# Mutations in a minibinder designed against Sen15

The target is a tRNA-splicing endonuclease subunit Sen15 domain-containing protein from Dothideomycetes.

Target sequence: MAMESPSKALVPAPSALTNLLKSQTPPSSHPAHLHHLALQIQHNLQHQHGWTALRIHTHSPVNHTPLQRPLLSGLPPHRLYTHPDEQAELLKELERRRKAARKSGISADSENVVVPEPEREWVLPTKLNEKWSLGRMAEVFDGVEIAPPSGENNVRDVSEEESGKQGNENKWKQTKRIVLATVDEDSTVVYYIVHDGVVKPRQN

Starting binder sequence: SEEEIMKELMAKFESGELGLEFESDDMKISSKKFFEAAMEYFKSKGLDLDEVLKNNPEVAREFFEFLEEYGFITPIN

This is the structural model for those sequences.
């Protein structure tokens, strides 16, 4: 009964301001239509494209401030992007395995191809007709890390090593990227990968 | 005219006239710096690049093909 009254404002612990800000972060820190858009794309990724471990993010893992809009992260069923140098190394490994198989006399091609493991990806929800800005894309990149946080259920950090291992484990993943998801009027979703940096073009 | 301005932007990028710095080790250009330079170029011509792309499907297609060619975007099937 007394907990329902304003007089139950207990003196909080030393980090209470941080907890108050998090507990008081309203569901409406972003407009409801942006949350609905994120949920729509989450549903599409899960059911049409087989993504797992999907999570909606309202705050930057880099600086803990609100993102420009809700973002998603998740694990696609297959690798979406393979760095060209990584691709070259995968081909070299495949050739080594084929050569070893022929030398040992294994005639059946029962060796599995070398397939890169899927990686967690950031997703930026947008609508086709909204006023999107390329400058806003740059600001989105400033608010995210190269690797999205783990989509594990427990928000409590069980171990620093587990969090660190789920960071940037792929040595070729050195540039931020985000999957741009755009919903048209027919609720069709189109996806592109947008990269934070590119290789310098050759002159001539 | 908007198409001409877009072609001028693309030519300036390819020639290096946008003043974008390349890191010699990686030969890498920041997408943020390129997007900012593209927006400033159109602004210098009295135009808003985002509105140009929205209102001109052919110009938008040329721009996105350019972005894909240079690796700023990668389509997903």
């Amino acid at each position: 009964m007394a907990m329902e009254s304003p007089s139950k404002a207990l003196v909080p612990a030393p980090s209470a301001l941080t907890n108050l800000l998090k507990s008081q972060t309203p569901p409406s820190s972003h407009p409801a239509h942006l949350h609905h858009l994120a949920l729509q794309i989450q549903h599409n990724l899960q059911h049409q494209h087989g993504w797992t471990a999907l999570r909606i993010h309202t705050h930057s893992p880099v600086n803990h401030t609100p993102l420009q809009r809700p973002l998603l992260s998740g694990l696609p069923p297959h690798r979406l992007y393979t760095h060209p140098d990584e691709q070259a190394e995968l081909l070299k490994e495949l050739e080594r395995r084929r050569k070893a198989a022929r030398k040992s006399g294994i005639s059946a091609d029962s060796e599995n191809v070398v397939v890169p493991e899927p990686e967690r990806e950031w997703v930026l929800p947008t609508k086709l007709n909204e006023k999107w800005s390329l400058g806003r894309m740059a600001e989105v990149f400033d608010g995210v890390e190269i690797a999205p946080p783990s989509g594990e259920n427990n928000v409590r950090d069980v171990s620093e090593e587990e969090s660190g291992k789920q960071g940037n484990e792929n040595k070729w993943k050195q540039t931020k990227r985000i999957v741009l998801a755009t919903v048209d009027e027919d609720s069709t979703v189109v996806y592109y990968i947008v990269h934070d940096g590119v290789v310098k073009p050759r002159q001539n | 005219s908007e198409e001409e301005i877009m072609k001028e932007l693309m030519a300036k990028f390819e020639s290096g006239e946008l003043g974008l710095e390349f890191e010699s080790d990686d030969m890498k250009i920041s997408s943020k710096k390129f997007f900012e330079a593209a927006m400033e170029y159109f602004k210098s011509k009295g135009l808003d690049l985002d509105e140009v792309l929205k209102n001109n499907p052919e110009v938008a297609r040329e721009f996105f093909e350019f972005l894909e060619e240079y690796g700023f975007i990668t389509p997903i099937n």

All structures and binding outcomes here are computed predictions, not measurements.

## Trial 1

The starting binder receives glutamate in place of Ser31, aspartate in place of Glu51 and lysine in place of Pro75. Ser31, in helix 2, hydrogen-bonds to the target backbone at His195, Asp196 and Gly197; Glu51 grazes target Lys131, and Pro75 rests on target Tyr192.

The variant, set against the starting design, is a far weaker predicted binder. No reliable complex emerges. Glutamate may be too long for the serine's niche, although its effect is not isolated.

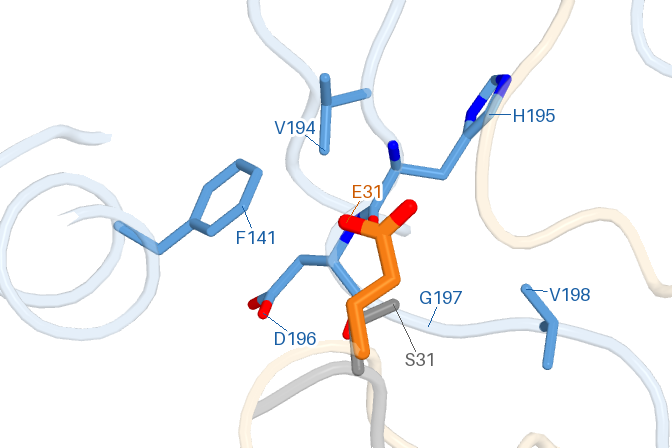
Glutamate (orange) in place of Ser31 (gray), overlaid on the earlier pose, with target Phe141 and Val194 to Val198 (blue). Only one of the repeated predictions is pictured each time, with dashes for its possible hydrogen bonds; the text counts only contacts that most of the models share.

## Trial 2

The mutations are tyrosine in place of Phe22, a loop residue against target Lys200 and Pro201, and glutamine in place of Lys54, which skims target Asn129 and Lys131.

Introducing both is expected to leave binding about the same, and neither is kept. Tyr22 retains only the Lys200 contact, while Gln54 meets target Lys131, apparently an even trade.

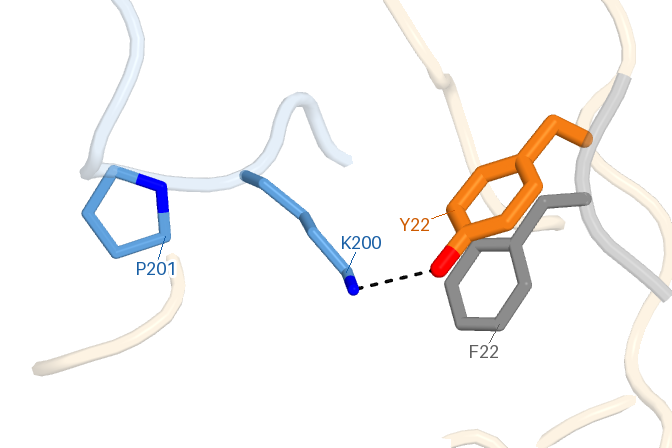
Tyrosine in place of Phe22, with target Lys200 and Pro201.

## Trial 3

The sole mutation is threonine in place of Ser31, the hydrogen-bonding partner of target His195 to Gly197.

Following this change, the target is predicted to be bound better, and the variant becomes the running best. Thr31 preserves the hydrogen bonds, and binder Ile76 gains contact with target Leu80. Threonine's extra methyl may steady the hydroxyl against the target backbone.

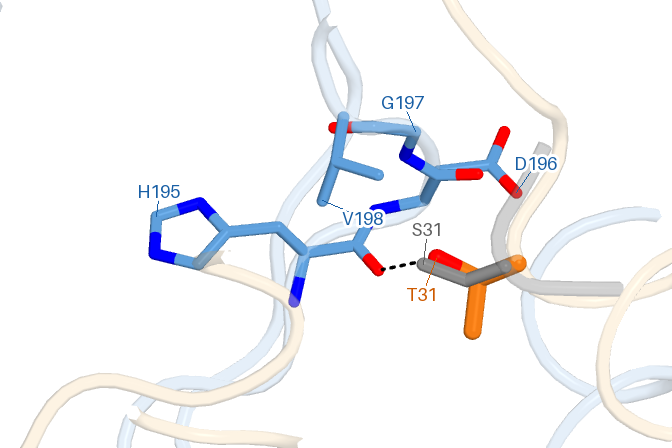
Threonine in place of Ser31, with target His195 to Val198.

## Trial 4

The binder takes tyrosine in place of both Phe22, now without a stable partner, and Phe35, which lies in helix 2 against target Leu134.

The pair seems to diminish predicted affinity and is dropped. Tyr22 reaches target Lys200 and Tyr35 stays on Leu134, but binder Met39 and Leu49 lose that leucine. The new hydroxyl at position 35 may rearrange nearby packing, though whether this causes the decline is unclear.

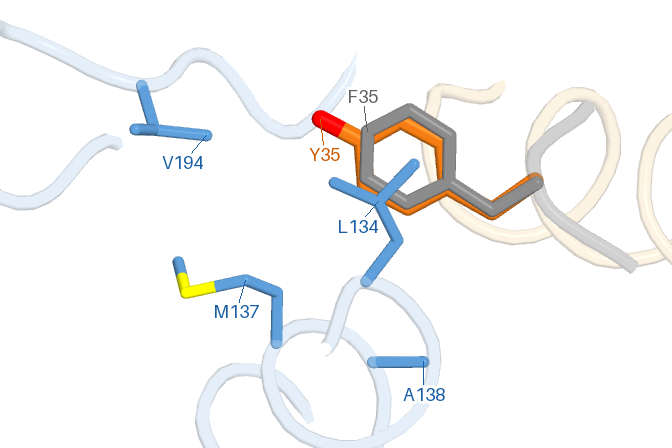
Tyrosine in place of Phe35, with target Leu134, Met137, Ala138 and Val194.

## Trial 5

This trial puts proline in place of Lys28, a loop residue that hydrogen-bonds to target Thr175 and leans on target Val199.

The computed verdict is an impaired binder, so lysine stays. Pro28 touches target Gly197 and Val198 instead. Proline lacks the reach and donor group to bond with Thr175, which probably contributes.

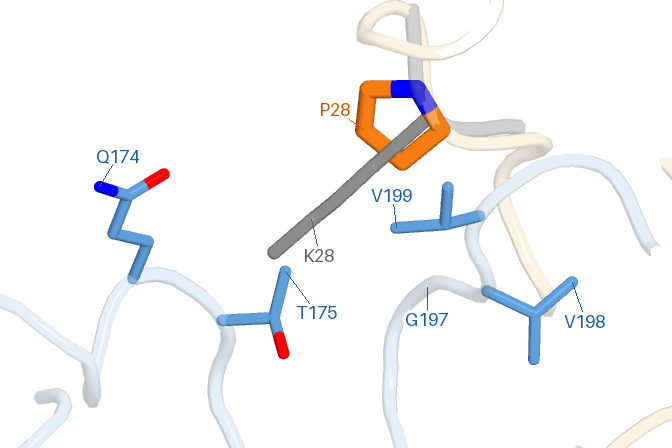
Proline in place of Lys28, with target Thr175 and Gly197 to Val199.

## Trial 6

The variant has arginine in place of Met39 and aspartate in place of Ile76. Met39 covers target Leu134 and Gly135, while Ile76 nestles among target Leu80, Val179 and Tyr191 to Ile193.

This binder greatly underperforms the running best in prediction and is discarded. It has no dependable placement. Both mutations bring charge to largely nonpolar surfaces, so either could be responsible.

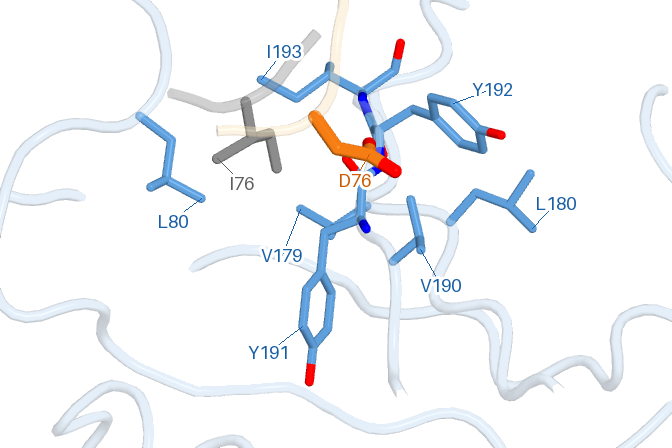
Aspartate in place of Ile76, overlaid on the earlier pose, with target Leu80, Val179 and Tyr191 to Ile193.

## Trial 7

Tyrosine in place of both Phe22 and Phe35 returns, with glutamate in place of Met27. Phe22 has no lasting contact, Phe35 meets target Leu134, and Met27 brushes target Val198 to Lys200.

The variant, set against the running best, is a weaker predicted binder and is not kept. Tyr22 contacts target Lys200, and Tyr35 target Leu134 and Gly135, while binder Met39 and Leu49 again leave Leu134. Glu27 stays peripheral and apparently offers no rescue.

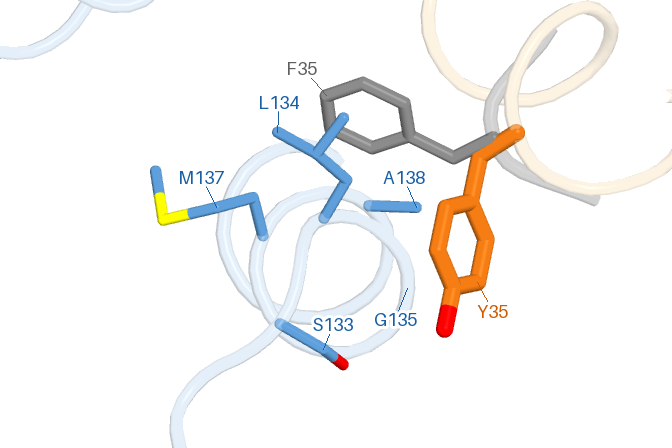
Tyrosine in place of Phe35, with target Ser133 to Gly135, Met137 and Ala138.

## Trial 8

The mutations are aspartate in place of Phe22, tryptophan in place of Met39 and leucine in place of Tyr70. Phe22 is unengaged, Met39 covers target Leu134 and Gly135, and Tyr70 grazes target Val198.

Introducing them is expected to lower binding, and the running best stands. Neither Asp22 nor Trp39 holds a target contact, and Leu70 remains marginal. The rigid indole may not fit where flexible methionine does.

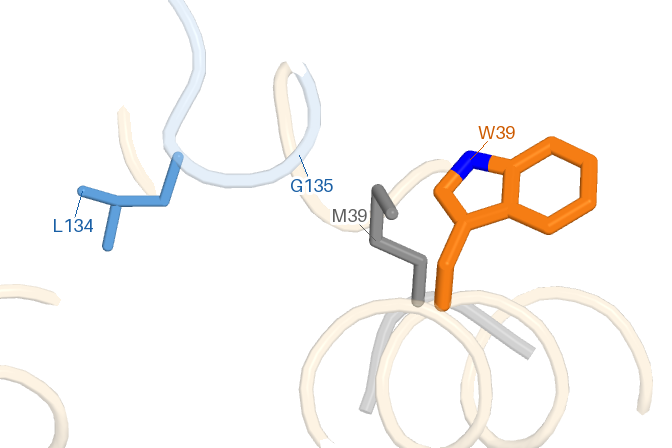
Tryptophan in place of Met39, with target Leu134 and Gly135.

## Trial 9

The binder receives glycine in place of Lys28, lysine in place of Glu51 and methionine in place of Phe63. Lys28 bonds to target Thr175, Glu51 now forms a salt bridge with target Lys131, and Phe63 contacts target Leu134.

Following these changes, the target is predicted to be bound far worse, and none is retained. The model finds no convincing complex. A lost hydrogen bond, charge repulsion and reduced aromatic packing could all contribute.

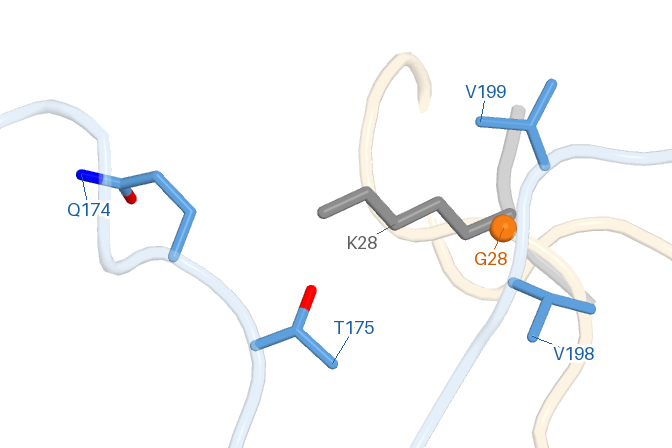
Glycine in place of Lys28, overlaid on the earlier pose, with target Gln174, Thr175, Val198 and Val199.

## Trial 10

Three loop positions change: tyrosine in place of Phe22, arginine in place of Lys28 and methionine in place of Phe72. Phe22 is unengaged and Lys28 contacts target Thr175 and Val199. Phe72 touches target Val198 and pairs its backbone with target His195.

The combination seems to greatly enhance predicted affinity and becomes the running best. Arg28 spreads over target Thr175, His195 and Gly197 to Val199, bonding to the Gly197 backbone. Met72 adds target Gly197, Tyr22 meets target Lys200, and binder Phe13 reaches target Val198. Long, flexible side chains may suit this target loop, but this trial cannot apportion credit.

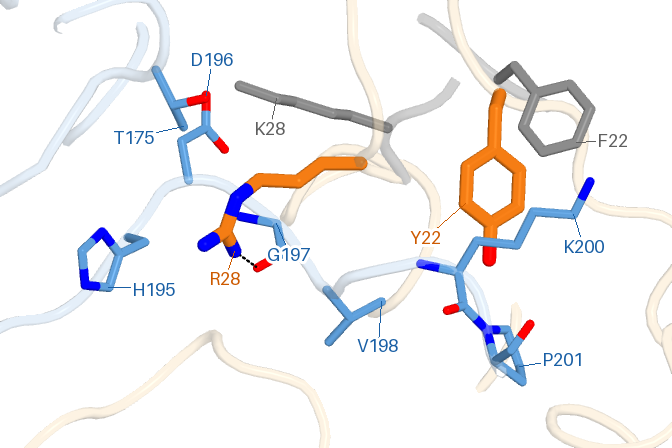
Arginine in place of Lys28 and tyrosine in place of Phe22, with target Thr175, His195 to Val198 and Lys200.

## Trial 11

The variant carries glutamate in place of Arg28, which spans target Thr175, His195 and Gly197 to Val199, and valine in place of Ile76, which sits on target Val179 and Tyr191 to Ile193.

The computed verdict is a severely impaired binder, which is set aside. Glu28 keeps only target Val198, and Val76 loses Val179 despite gaining a backbone bond to Tyr191. Shorter side chains and the charge reversal are plausible causes.

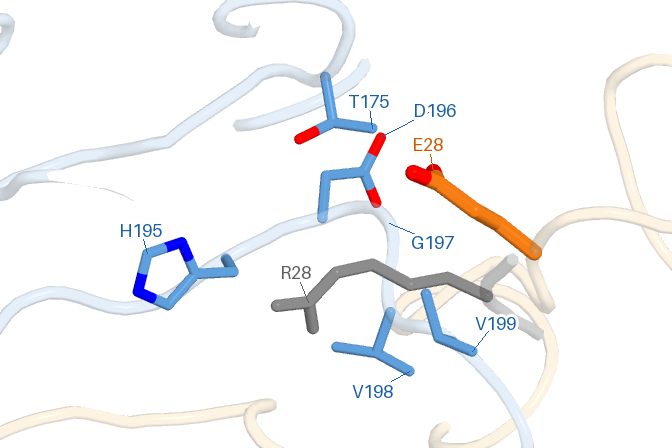
Glutamate in place of Arg28, with target Thr175 and His195 to Val199.

## Trial 12

A reversion puts phenylalanine in place of Met72, which pairs with the target's His195 backbone and lies against its Gly197 and Val198.

The reverted binder falls far short of the running best in prediction, so methionine stays. Phe72 keeps the backbone bond but loses Gly197, and binder Arg28 loses its His195 contact and Gly197 hydrogen bond. This isolates Met72 as important, perhaps because its flexibility lets neighbouring residues settle onto the target.

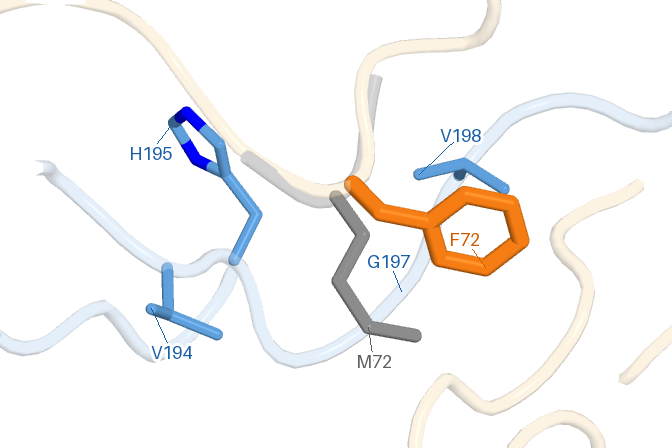
Phenylalanine in place of Met72, with target Val194, His195, Gly197 and Val198.

## Trial 13

The mutations are methionine in place of Phe35, now against target Leu134 and Met137, and serine in place of Gly71, a loop residue skimming target His195 and Gly197.

The variant, set against the running best, is a much weaker predicted binder and is dropped. Met35 trades Met137 for target Gly135, Ser71 adds little, and binder Thr31 loses packing against target Phe141 and Asp196. Position 35 may need a ring, or the loop may need glycine's freedom.

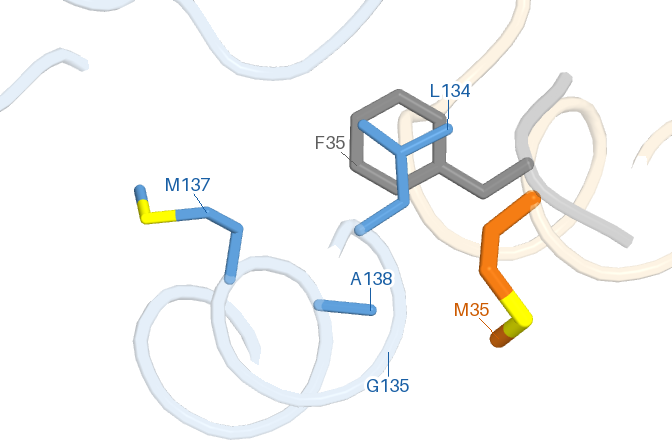
Methionine in place of Phe35, with target Leu134, Gly135, Met137 and Ala138.

## Trial 14

This trial puts glutamate in place of Tyr22, which rests on target Lys200.

Introducing it is expected to lower binding sharply, so tyrosine remains. Glu22 finds no stable partner and the binder shifts, its Phe13 leaving target Val198 and Pro201. A new salt bridge from binder Glu21 to Lys200 does not compensate, suggesting that position 22 serves better by aromatic packing than by opposite charge.

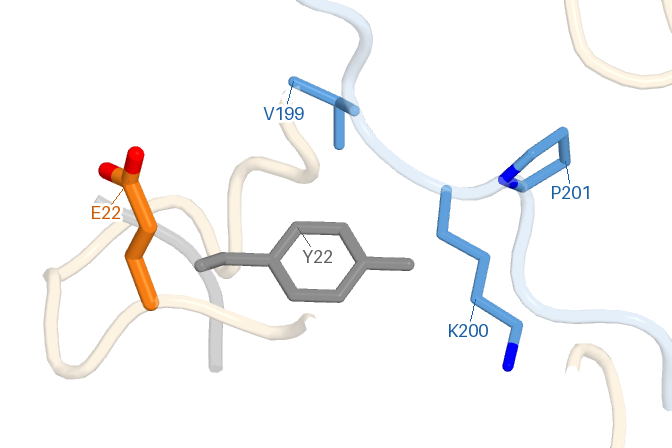
Glutamate in place of Tyr22, with target Val199 to Pro201.

## Trial 15

The binder takes alanine in place of Ile29, whose backbone pairs with target Val198, and tyrosine in place of Phe35, which contacts target Leu134 and Met137.

The pair seems to enhance predicted affinity and is carried forward. Ala29 keeps the backbone bond, Tyr35 covers target Leu134 and Gly135, and binder Asp26 and Met27 engage target Thr175 and Lys200, respectively. Binder Met39 and Leu49 leave Leu134 as in trials 4 and 7, so that loss alone does not decide the outcome. The smaller residue 29, or the changes from trial 10, may help accommodate tyrosine.

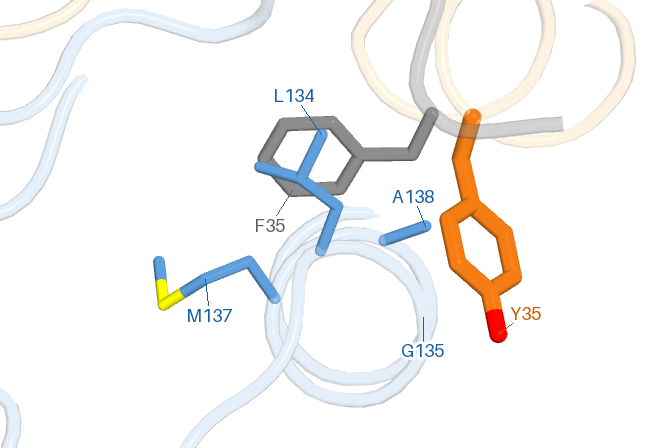
Tyrosine in place of Phe35, with target Leu134, Gly135, Met137 and Ala138.

## Trial 16

The variant has proline in place of Arg28, which bonds to the target's Gly197 backbone, and glutamate in place of Thr74, which hydrogen-bonds to target Ile193 and His195.

Following these mutations, the target is predicted to be bound far worse, and both are rejected. No trustworthy arrangement results. Losing arginine's reach or threonine's hydroxyl could loosen the hold around His195.

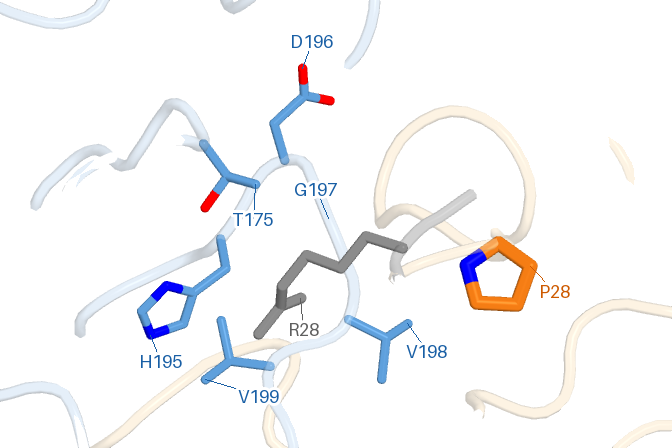
Proline in place of Arg28, with target Thr175 and His195 to Val199.

## Trial 17

The mutations are serine in place of Arg28, which engages target Thr175, His195, Gly197 and Val198, and glutamate in place of Lys32, which brushes target Ala138 and Asp142.

The computed verdict is a greatly impaired binder, and the running best stands. Its position on the target is unresolved. Serine probably cannot span arginine's contacts, and glutamate may repel Asp142.

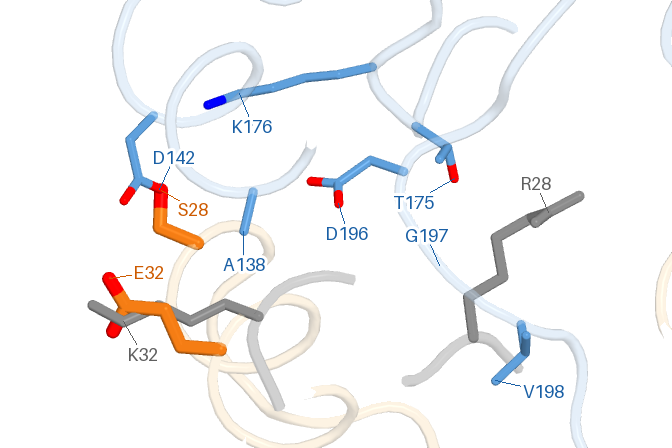
Serine in place of Arg28 and glutamate in place of Lys32, overlaid on the earlier pose, with target Ala138, Asp142, Thr175 and Gly197.

## Trial 18

The binder receives tyrosine in place of Asp50, in helix 3, and tryptophan in place of Pro75, near the C terminus. The old residues only lightly touch target Ser133 and Ile193, respectively.

This binder greatly underperforms the running best in prediction and is not kept. It yields no reliable complex. The slight original contacts do not explain this, though added bulk may.

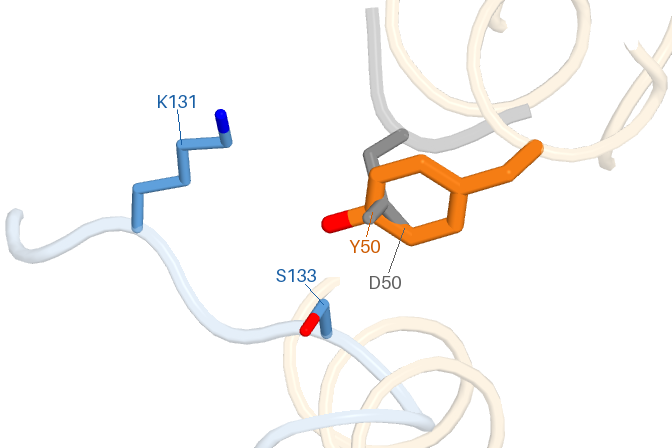
Tyrosine in place of Asp50, overlaid on the earlier pose, with target Lys131 and Ser133.

## Final design and what the predictions favor

The best design comes from trial 15 and is predicted to bind far better than the start, with a confidently modelled interface. It carries Tyr22, Arg28, Ala29, Thr31, Tyr35 and Met72.

Final sequence: SEEEIMKELMAKFESGELGLEYESDDMRASTKKFYEAAMEYFKSKGLDLDEVLKNNPEVAREFFEFLEEYGMITPIN

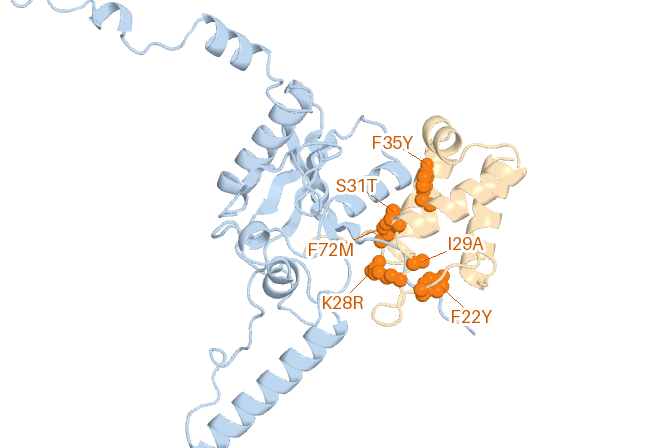
The final complex, with the target pale blue, the binder pale orange and side chains that differ from the start as orange spheres.

The predictions favor a binder that follows the target's strand and loop from Tyr191 to Pro201, pairing backbones through binder positions 27, 29, 70, 72 and 74. Single mutations support threonine over serine at 31, flexible methionine over phenylalanine at 72, and tyrosine over glutamate at 22. Position 28 appears to need a long, basic side chain, as every variant without one fares worse.

Combined mutations suggest, less firmly, keeping aromatic rings at binder positions 35 and 63 against target Leu134, and isoleucine at 76 on the target strand. Tyrosine at 35 is favored only alongside Ala29 in the later background. The predictions disfavor acidic residues at binder positions 22, 28, 31, 32, 74 and 76, proline at 28, and bulky rings at 39, 50 and 75, although only Glu22 and Pro28 among these are tested alone.